# How a nanobody meets the surface of HypA

The surface covered in this study belongs to HypA, a nickel metallochaperone for hydrogenase maturation from Pseudomonadota. It comprises an N-terminal helix bearing both acidic and nonpolar side chains, a strand near the C-terminus, and some nearby loops. All structures and outcomes here are predictions from a model, and none has been checked by experiment.

Target sequence: MHEVSLIEGIVDLVAAEARKQAFSQVRVIRLRLGALGHAEPEALRFCFDAVTNGTIADGARLEIEMVPGRGWCFGCESTALLDERFAACPHCGKAPLQILAGDELQLAELEVD

Starting nanobody: QVKLQQSGGGLVQPGGSLRLSCAASESITRFYVWGWYRQAPGNQRELVATISSRGTISYADSVKGRFTISRDNAKNTVYLQMNNLEPGDTAVYYCNLIMLRDGFTFKDYWGQGTQVTVSS

Modelled complex:
């Protein structure tokens, strides 16, 4: 399950930041999760405690905010909302669109101490 | 802009082997996940295998024991060795890279796709 690997990456990023900023405990991890990505929020929640156990993020609360997908249609020369990363333009049917938003996973906030 | 260039693939008889490659146009950052996905006509794209920066590997149940994911960090490349291929493995295979960029953001990159056809 690739959500495990994503959470591992987040924990490693947080551990690197803990060494730089001199904190030792994390209370809240807030993520912004793009709707066009292939990570599922419920799968992230399901594996979070197991993956963070014994790490700097042990006992932390996971918060997830979904970010809608948006793309630029070269045919319409305009922005379109996208339900899927590889979807055709909902207005003209042409593909591919250039993704503008919703394809990222961001560590948006940490609450520490 | 990171680009993923795929190579390998083609037509093979049942029981045969193929090796897929996927190379990134830039150096891979410290925190990343490589993945291989496949999509047969009429189906949704499905996860086949992943390998992370820690070296954690996972496989879909349908390919365990037959497929092996590996990486070469010096070449910014991920591989999929596919053995004992079956007609059900026929699909377009896509490599995927999720890696840390600026602003504590993991960005998602996809290769162009490579057709694998296992003849019946």
């Amino acid at each position: 399950m690739h959500e495990v690997s994503l959470i591992e990456g987040i924990v490693d990023l947080v551990a690197a930041e803990a060494r730089k900023q001199a904190f030792s405990q994390v209370r809240v991890i807030r993520l912004r999760l793009g709707a066009l990505g292939h990570a599922e929020p419920e799968a992230l929640r399901f594996c979070f405690d197991a993956v963070t156990n014994g790490t700097i993020a042990d006992g932390a609360r996971l918060e997830i905010e979904m970010v809608p997908g948006r793309g630029w249609c070269f045919g319409c020369e305009s922005t379109a909302l996208l339900d899927e990363r590889f979807a055709a333009c909902p207005h003209c049917g042409k593909a591919p669109l250039q993704i503008l938003a919703g394809d990222e996973l961001q560590l948006a906030e940490l609450e520490v101490d | 802009q990171v680009k993923l260039q795929q190579s390998g693939g083609g037509l093979v008889q049942p029981g045969g082997s193929l090796r897929l490659s996927c190379a990134a146009s830039e150096s891979i950052t410290r925190f990343y996940v490589w993945g291989w996905y496949r999509q047969a006509p009429g189906n949704q794209r499905e996860l086949v295998a992943t390998i992370s920066s820690r070296g954690t590997i996972s496989y879909a149940d349908s390919v365990k024991g037959r497929f092996t994911i590996s990486r070469d960090n010096a070449k910014n490349t991920v591989y999929l060795q596919m053995n004992n291929l079956e007609p059900g493995d026929t699909a377009v295979y896509y490599c995927n890279l999720i890696m840390l960029r600026d602003g504590f953001t993991f960005k998602d990159y996809w290769g162009q796709g490579t057709q694998v056809t296992v003849s019946s």

Residues are numbered sequentially along each chain, without an antibody numbering scheme. The binder's CDR1 and CDR2 loops meet the helix, CDR3 runs along both helix and strand, and framework residues reach the target's His38 and Phe86. Each mutant carries one swap in the binder and is compared with the working design, meaning the best design so far.

## The helix face and its neighboring strand

In simulations of the complex, the L100F mutant is predicted to bind far less favorably than the working design. Leu100 in CDR3 rests against the target's Leu13. Phenylalanine keeps that contact, and the binder's Gly103 even gains a backbone hydrogen bond to the target's Gln106. The contacts do not explain the loss, though a flat ring may fit here less well than a branched aliphatic chain.

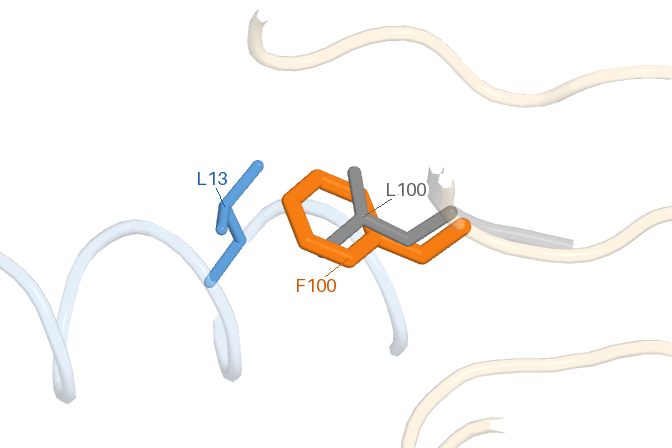
L100F beside the target's Leu13, with the old side chain gray, the new one orange and target residues blue. In every panel, a dashed line is a polar contact in that particular model; the text goes by what most predictions agree on, which may be fewer bonds.

When V33I is assessed, it is predicted to bind about as strongly as the working design. Val33 in CDR1 lies against Ser5 of the target helix, and isoleucine, one carbon larger, also reaches Leu6. There seems to be room for that carbon but little reward, so valine stays.

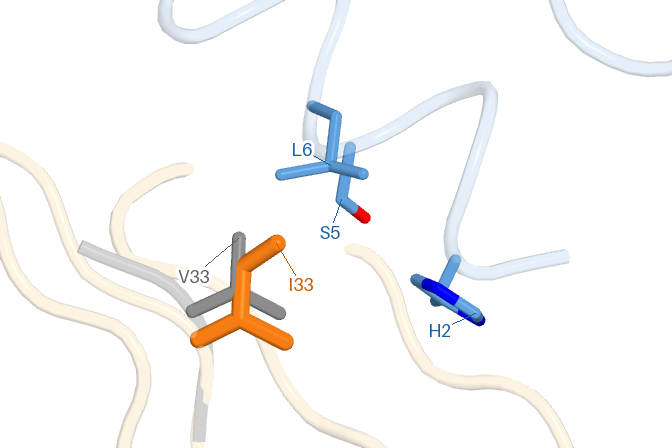
V33I with the target's His2, Ser5 and Leu6.

The F106T mutant is expected to grip the target far less tightly. Phe106 in CDR3 covers the target's Gly9 while its backbone hydrogen-bonds to that of the target's Leu105. With threonine, the model cannot settle on a reliable bound arrangement. Glycine leaves a hollow on a helix surface, and a large ring plausibly fills it while anchoring CDR3 beside the strand.

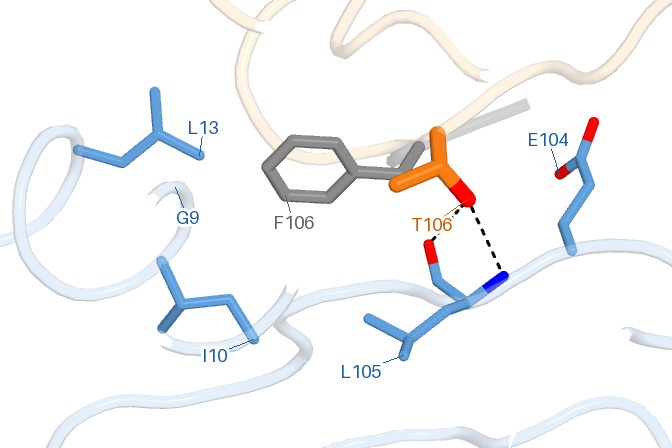
F106T with the target's Gly9, Ile10, Leu13, Glu104 and Leu105.

## The polar rim

Predicted binding after T56W is greatly reduced. Thr56 in CDR2 hydrogen-bonds to the target's Glu8, whereas tryptophan loses that bond and only grazes the target's Ser5. The binder's Arg54 also loses its packing and salt bridge with Glu8. The bulky ring probably disturbs the whole polar arrangement around this glutamate.

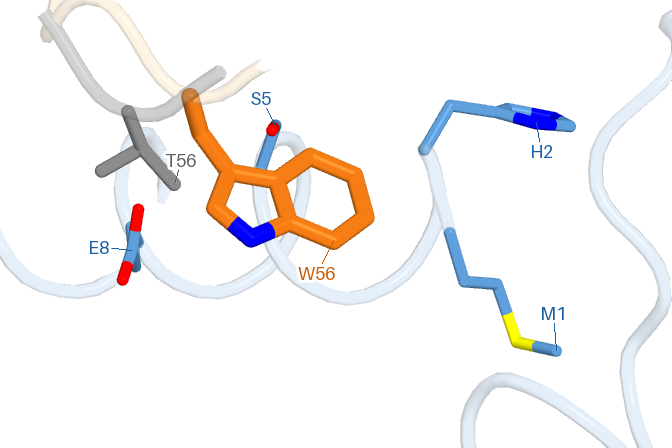
T56W with the target's Met1, His2, Ser5 and Glu8.

Set against the working design, K107R proves much the same in modelled binding. Lys107 in CDR3 lies along the target's Glu104 and forms a salt bridge with it, and arginine does both as well. Either long, positive side chain appears to serve, and lysine is retained.

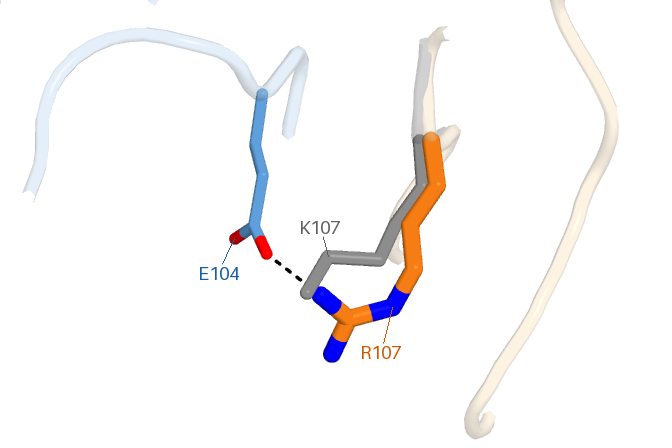
K107R beside the target's Glu104.

Introduced into the binder, S58G leaves the computed affinity roughly conserved. Ser58 in CDR2 hydrogen-bonds to the backbone of the target's Met1, while glycine makes no lasting contact. That bond is evidently worth little, perhaps because water satisfies a chain end just as well. Serine remains in the working design.

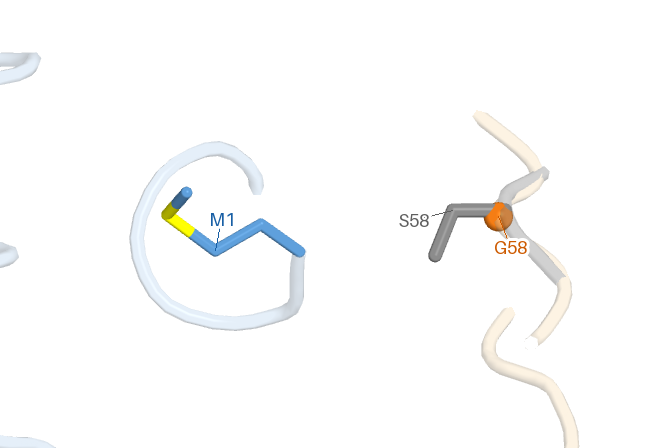
S58G beside the target's Met1.

## Glu8, Asp12 and Leu13 on the helix

Simulated with the target, R54M is predicted to bind less favorably than the working design. Arg54 in CDR2 leans on the target's Glu8 and forms salt bridges with both Glu8 and Asp12. Methionine is long but uncharged, and it only brushes these acids. The binder's Arg30 picks up a salt bridge to Asp12, which apparently does not make up the difference.

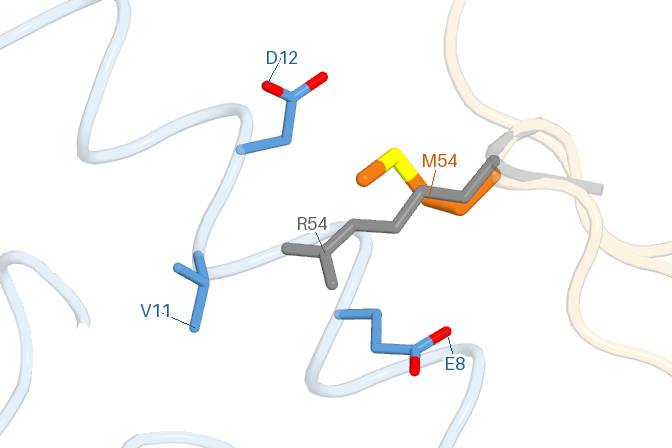
R54M with the target's Glu8, Val11 and Asp12.

Assessment of L100H predicts weaker binding than the working design shows. Histidine touches the target's Leu13, as the binder's leucine does, so the contacts again leave the loss unexplained. Both rings tried here fall short, which suggests that shape matters. The polar histidine costs less than phenylalanine, so hydrophobicity alone cannot be the reason.

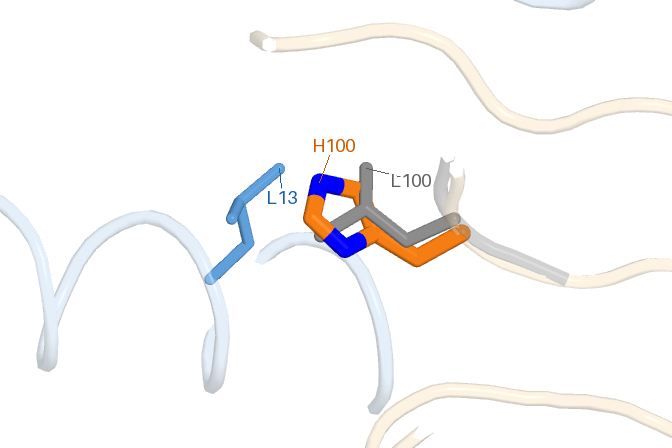
L100H beside the target's Leu13.

The R54N mutant is expected to hold the target much more loosely. Asparagine hydrogen-bonds to the target's Glu8, but arginine's salt bridges are gone, and the binder's Thr56 loses its own hydrogen bond to Glu8. A short, neutral amide seems unable to span the acidic patch and may compete with its neighbor for the same carboxylate.

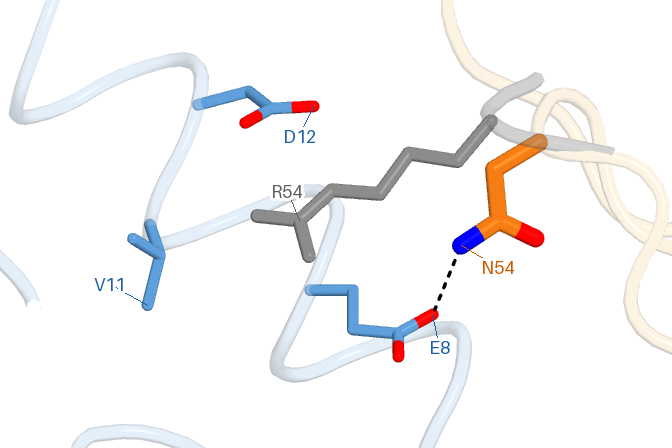
R54N with the target's Glu8, Val11 and Asp12.

After R54K, computed binding is reduced. Lysine keeps the positive charge, lying against the target's Asp12 and forming a salt bridge there, but it gives up arginine's contacts with Glu8. Charge alone is therefore unlikely to be enough. Arginine's broad guanidinium group can donate hydrogen bonds across a wider span than lysine's compact amino group.

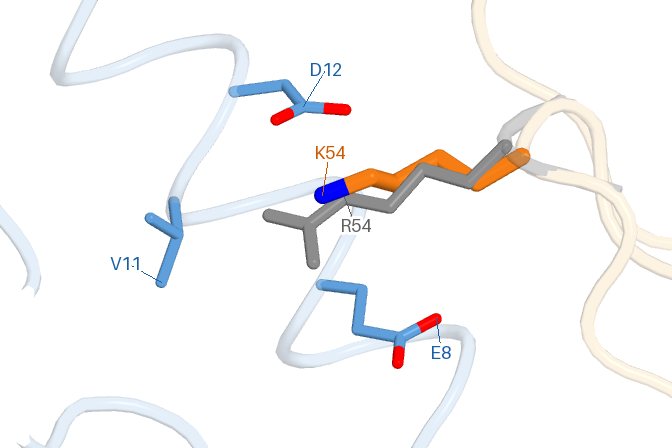
R54K with the target's Glu8, Val11 and Asp12.

## Around the target's N-terminus

Compared with the working design, T50S is about level in predicted binding. Thr50 in CDR2 makes only glancing contact with the target's His2, as does serine. The binder's Thr56 gains some packing against the target's Glu8, to no clear benefit. The methyl group at position 50 seems to matter little, and threonine is kept.

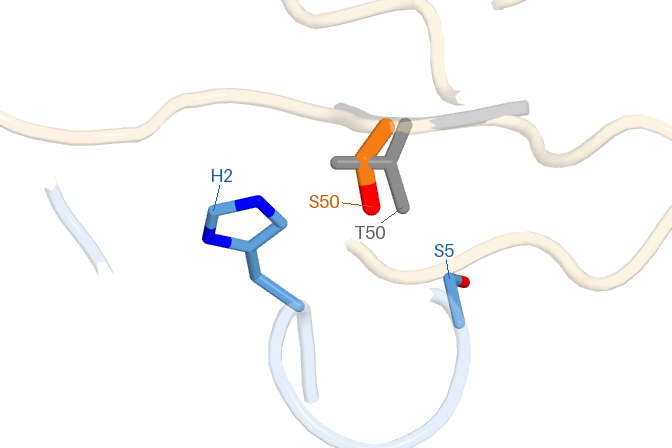
T50S with the target's His2 and Ser5.

Placed in the binder, S58F improves the predicted affinity. Serine's hydrogen bond to the backbone of the target's Met1 gives way to a phenyl ring lying against that residue. Methionine is a good nonpolar partner for an aromatic ring. Since glycine shows the hydrogen bond to be dispensable, the gain probably comes from the added packing. S58F is carried into the working design.

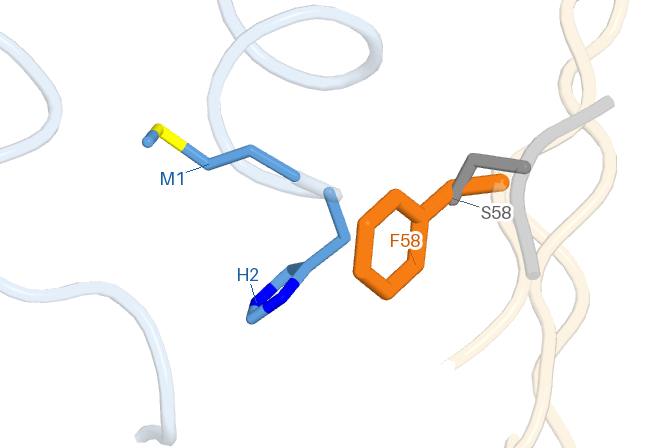
S58F with the target's Met1 and His2.

In simulations with Phe58 now in place, V33I is expected to bind about as favorably as the working design. Isoleucine again adds the target's Leu6 to valine's contact with Ser5. The result repeats on this new background, a reminder that an extra contact need not be a useful one. Valine stays.

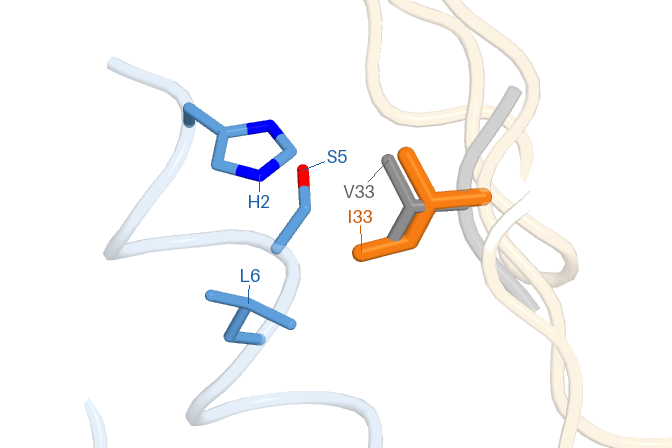
V33I on the Phe58 background, with the target's His2, Ser5 and Leu6.

When V33H is evaluated, it is expected to bind far more weakly than the working design. Valine fits against the target's Ser5, but with histidine no dependable placement of the binder emerges. There are thus no new contacts to interpret, although a larger, polar ring is plausibly hard to accommodate so close to the helix.

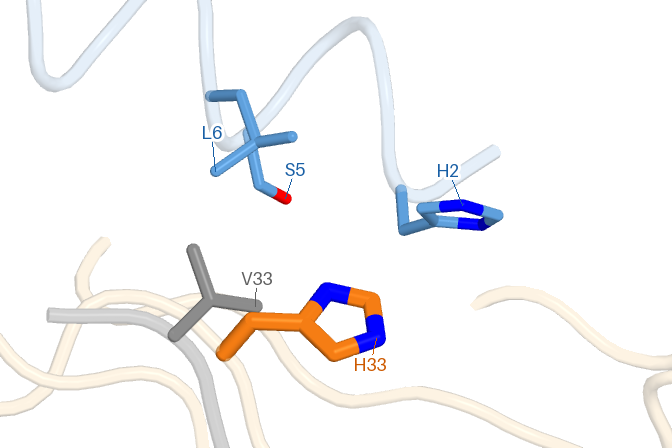
V33H with the target's His2, Ser5 and Leu6.

The modelled grip of V33N on the target is far looser. Asparagine only skims the target's His2 and Ser5, losing valine's close fit against Ser5. It is near valine in size, so bulk is an unlikely cause. Taken together, the swaps at position 33 suggest a need for a nonpolar, beta-branched side chain, even though the nearest partner is a serine.

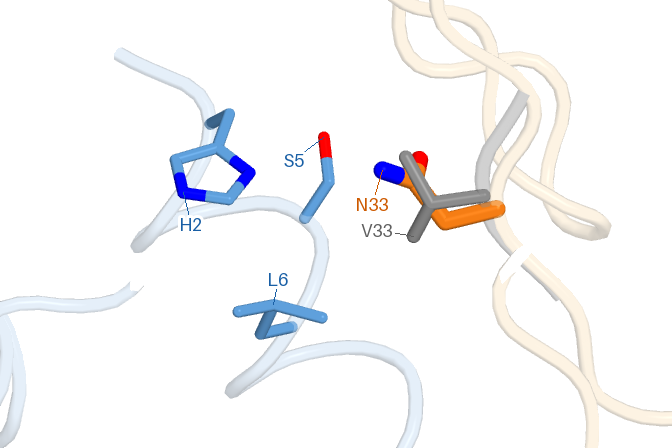
V33N with the target's His2, Ser5 and Leu6.

## Along the helix from Glu8 to Glu17

Binding after R54W is predicted to fall sharply. In the present working design, Arg54 rests on the target's Glu8 and forms a salt bridge with Asp12. Tryptophan lies across Glu8, Gly9 and Asp12 but cannot pair with their acidic groups by charge. Elsewhere, the binder's Phe106 gains contact with Gly9, while its Phe31 loses the target's Leu13 and its Asp108 loses a hydrogen bond to the target's His38. The rigid ring seems to shift the interface as well as remove a charge.

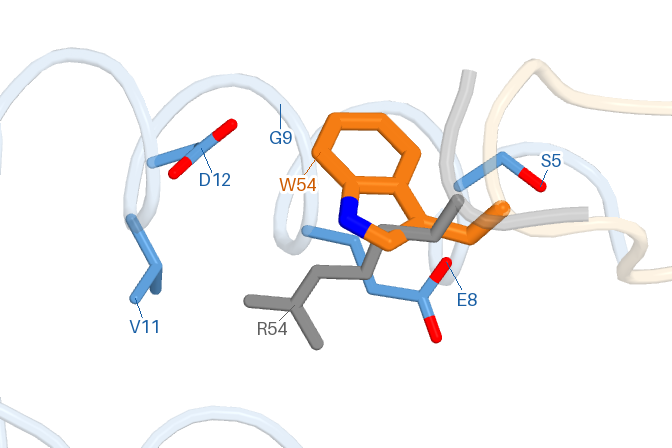
R54W with the target's Ser5, Glu8, Gly9, Val11 and Asp12.

Set beside the working design, F31I comes out superior in computed binding. Phe31 in CDR1 sits against the target's Asp12 and Leu13. Isoleucine keeps both contacts and adds Gly9, a helical turn earlier. The smaller, branched side chain probably settles closer to the helix than the flat ring can. F31I joins S58F in the working design.

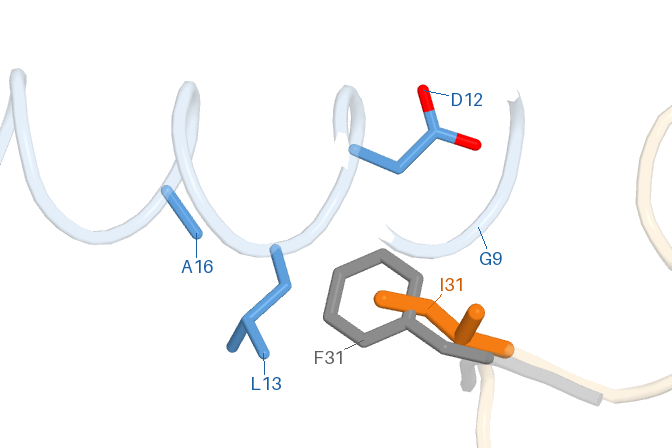
F31I with the target's Gly9, Asp12, Leu13 and Ala16.

With T56N introduced, the modelled affinity is compromised. Thr56 now both hydrogen-bonds to the target's Glu8 and nestles against it. Asparagine keeps the bond but loses the packing, and the binder's framework residue Leu47 loses contact with the target's His2. As with tryptophan, the loss spreads beyond the swapped residue, suggesting that threonine's compact shape matters along with its hydroxyl.

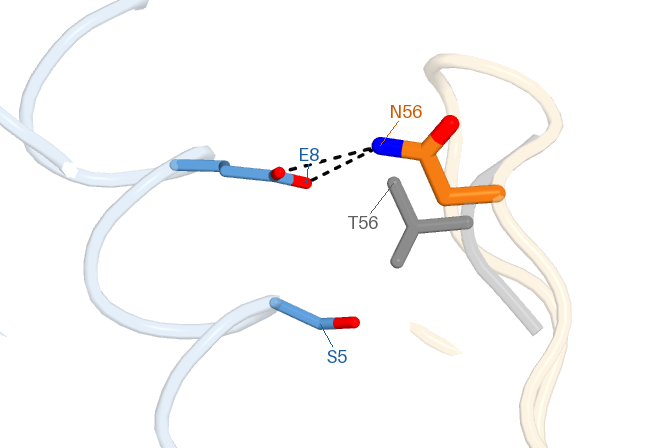
T56N with the target's Ser5 and Glu8.

In the simulated complex, F104M is predicted to bind about as favorably as the working design. The binder's Phe104, in CDR3, lies against the target's Leu13, Glu17 and Leu107, and its backbone hydrogen-bonds to that of Leu107. Methionine preserves all of this. A sizeable nonpolar side chain appears sufficient, aromatic or not, and phenylalanine is retained.

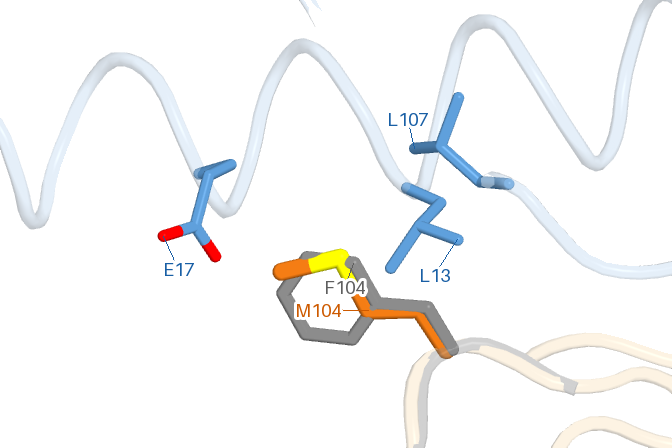
F104M with the target's Leu13, Glu17 and Leu107.

## What HypA asks of a binder

The best design overall carries F31I+S58F. It is predicted to bind far better than the starting nanobody, and its interface is modelled with confidence.

Final sequence: QVKLQQSGGGLVQPGGSLRLSCAASESITRIYVWGWYRQAPGNQRELVATISSRGTIFYADSVKGRFTISRDNAKNTVYLQMNNLEPGDTAVYYCNLIMLRDGFTFKDYWGQGTQVTVSS

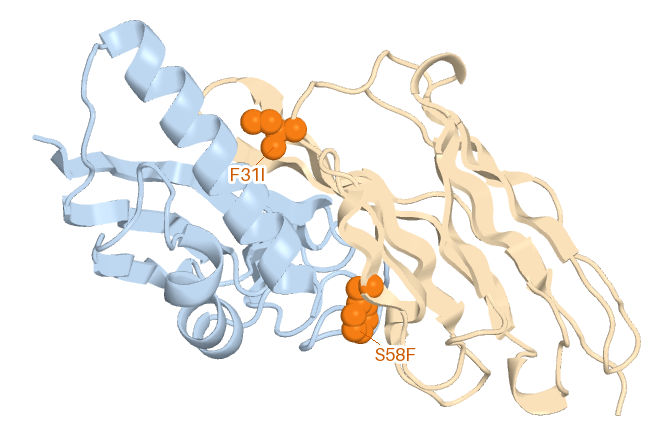
The final complex, with the target pale blue, the binder pale orange and the side chains changed by F31I+S58F as orange spheres.

The predictions favor close nonpolar packing along the target helix. In the binder, that means isoleucine at 31 against Gly9, Asp12 and Leu13, valine or isoleucine at 33 against Ser5, and leucine at 100 against Leu13. A phenylalanine at binder position 58 usefully covers the target's Met1.

They also favor large nonpolar side chains where CDR3 pairs its backbone with the target strand at Leu105 and Leu107. Binder position 104 accepts phenylalanine or methionine, while 106 fares much better with phenylalanine, which in the final model touches the target's Leu13 and Leu105.

For the target's acids, the preferred binder residues are Arg54 at Glu8 and Asp12, Thr56 at Glu8, and lysine or arginine at 107 opposite Glu104. The binder's Tyr37, Asn96, Ile98, Asp108 and Trp110 surround the target's His38, and its Arg45 and Trp110 meet the target's Phe86. These positions are never varied here, so their preferences remain unknown.

The predictions argue against polar side chains at binder position 33, rings at 100, a small residue at 106, bulkier replacements for Thr56, and every substitute tried for Arg54, including lysine.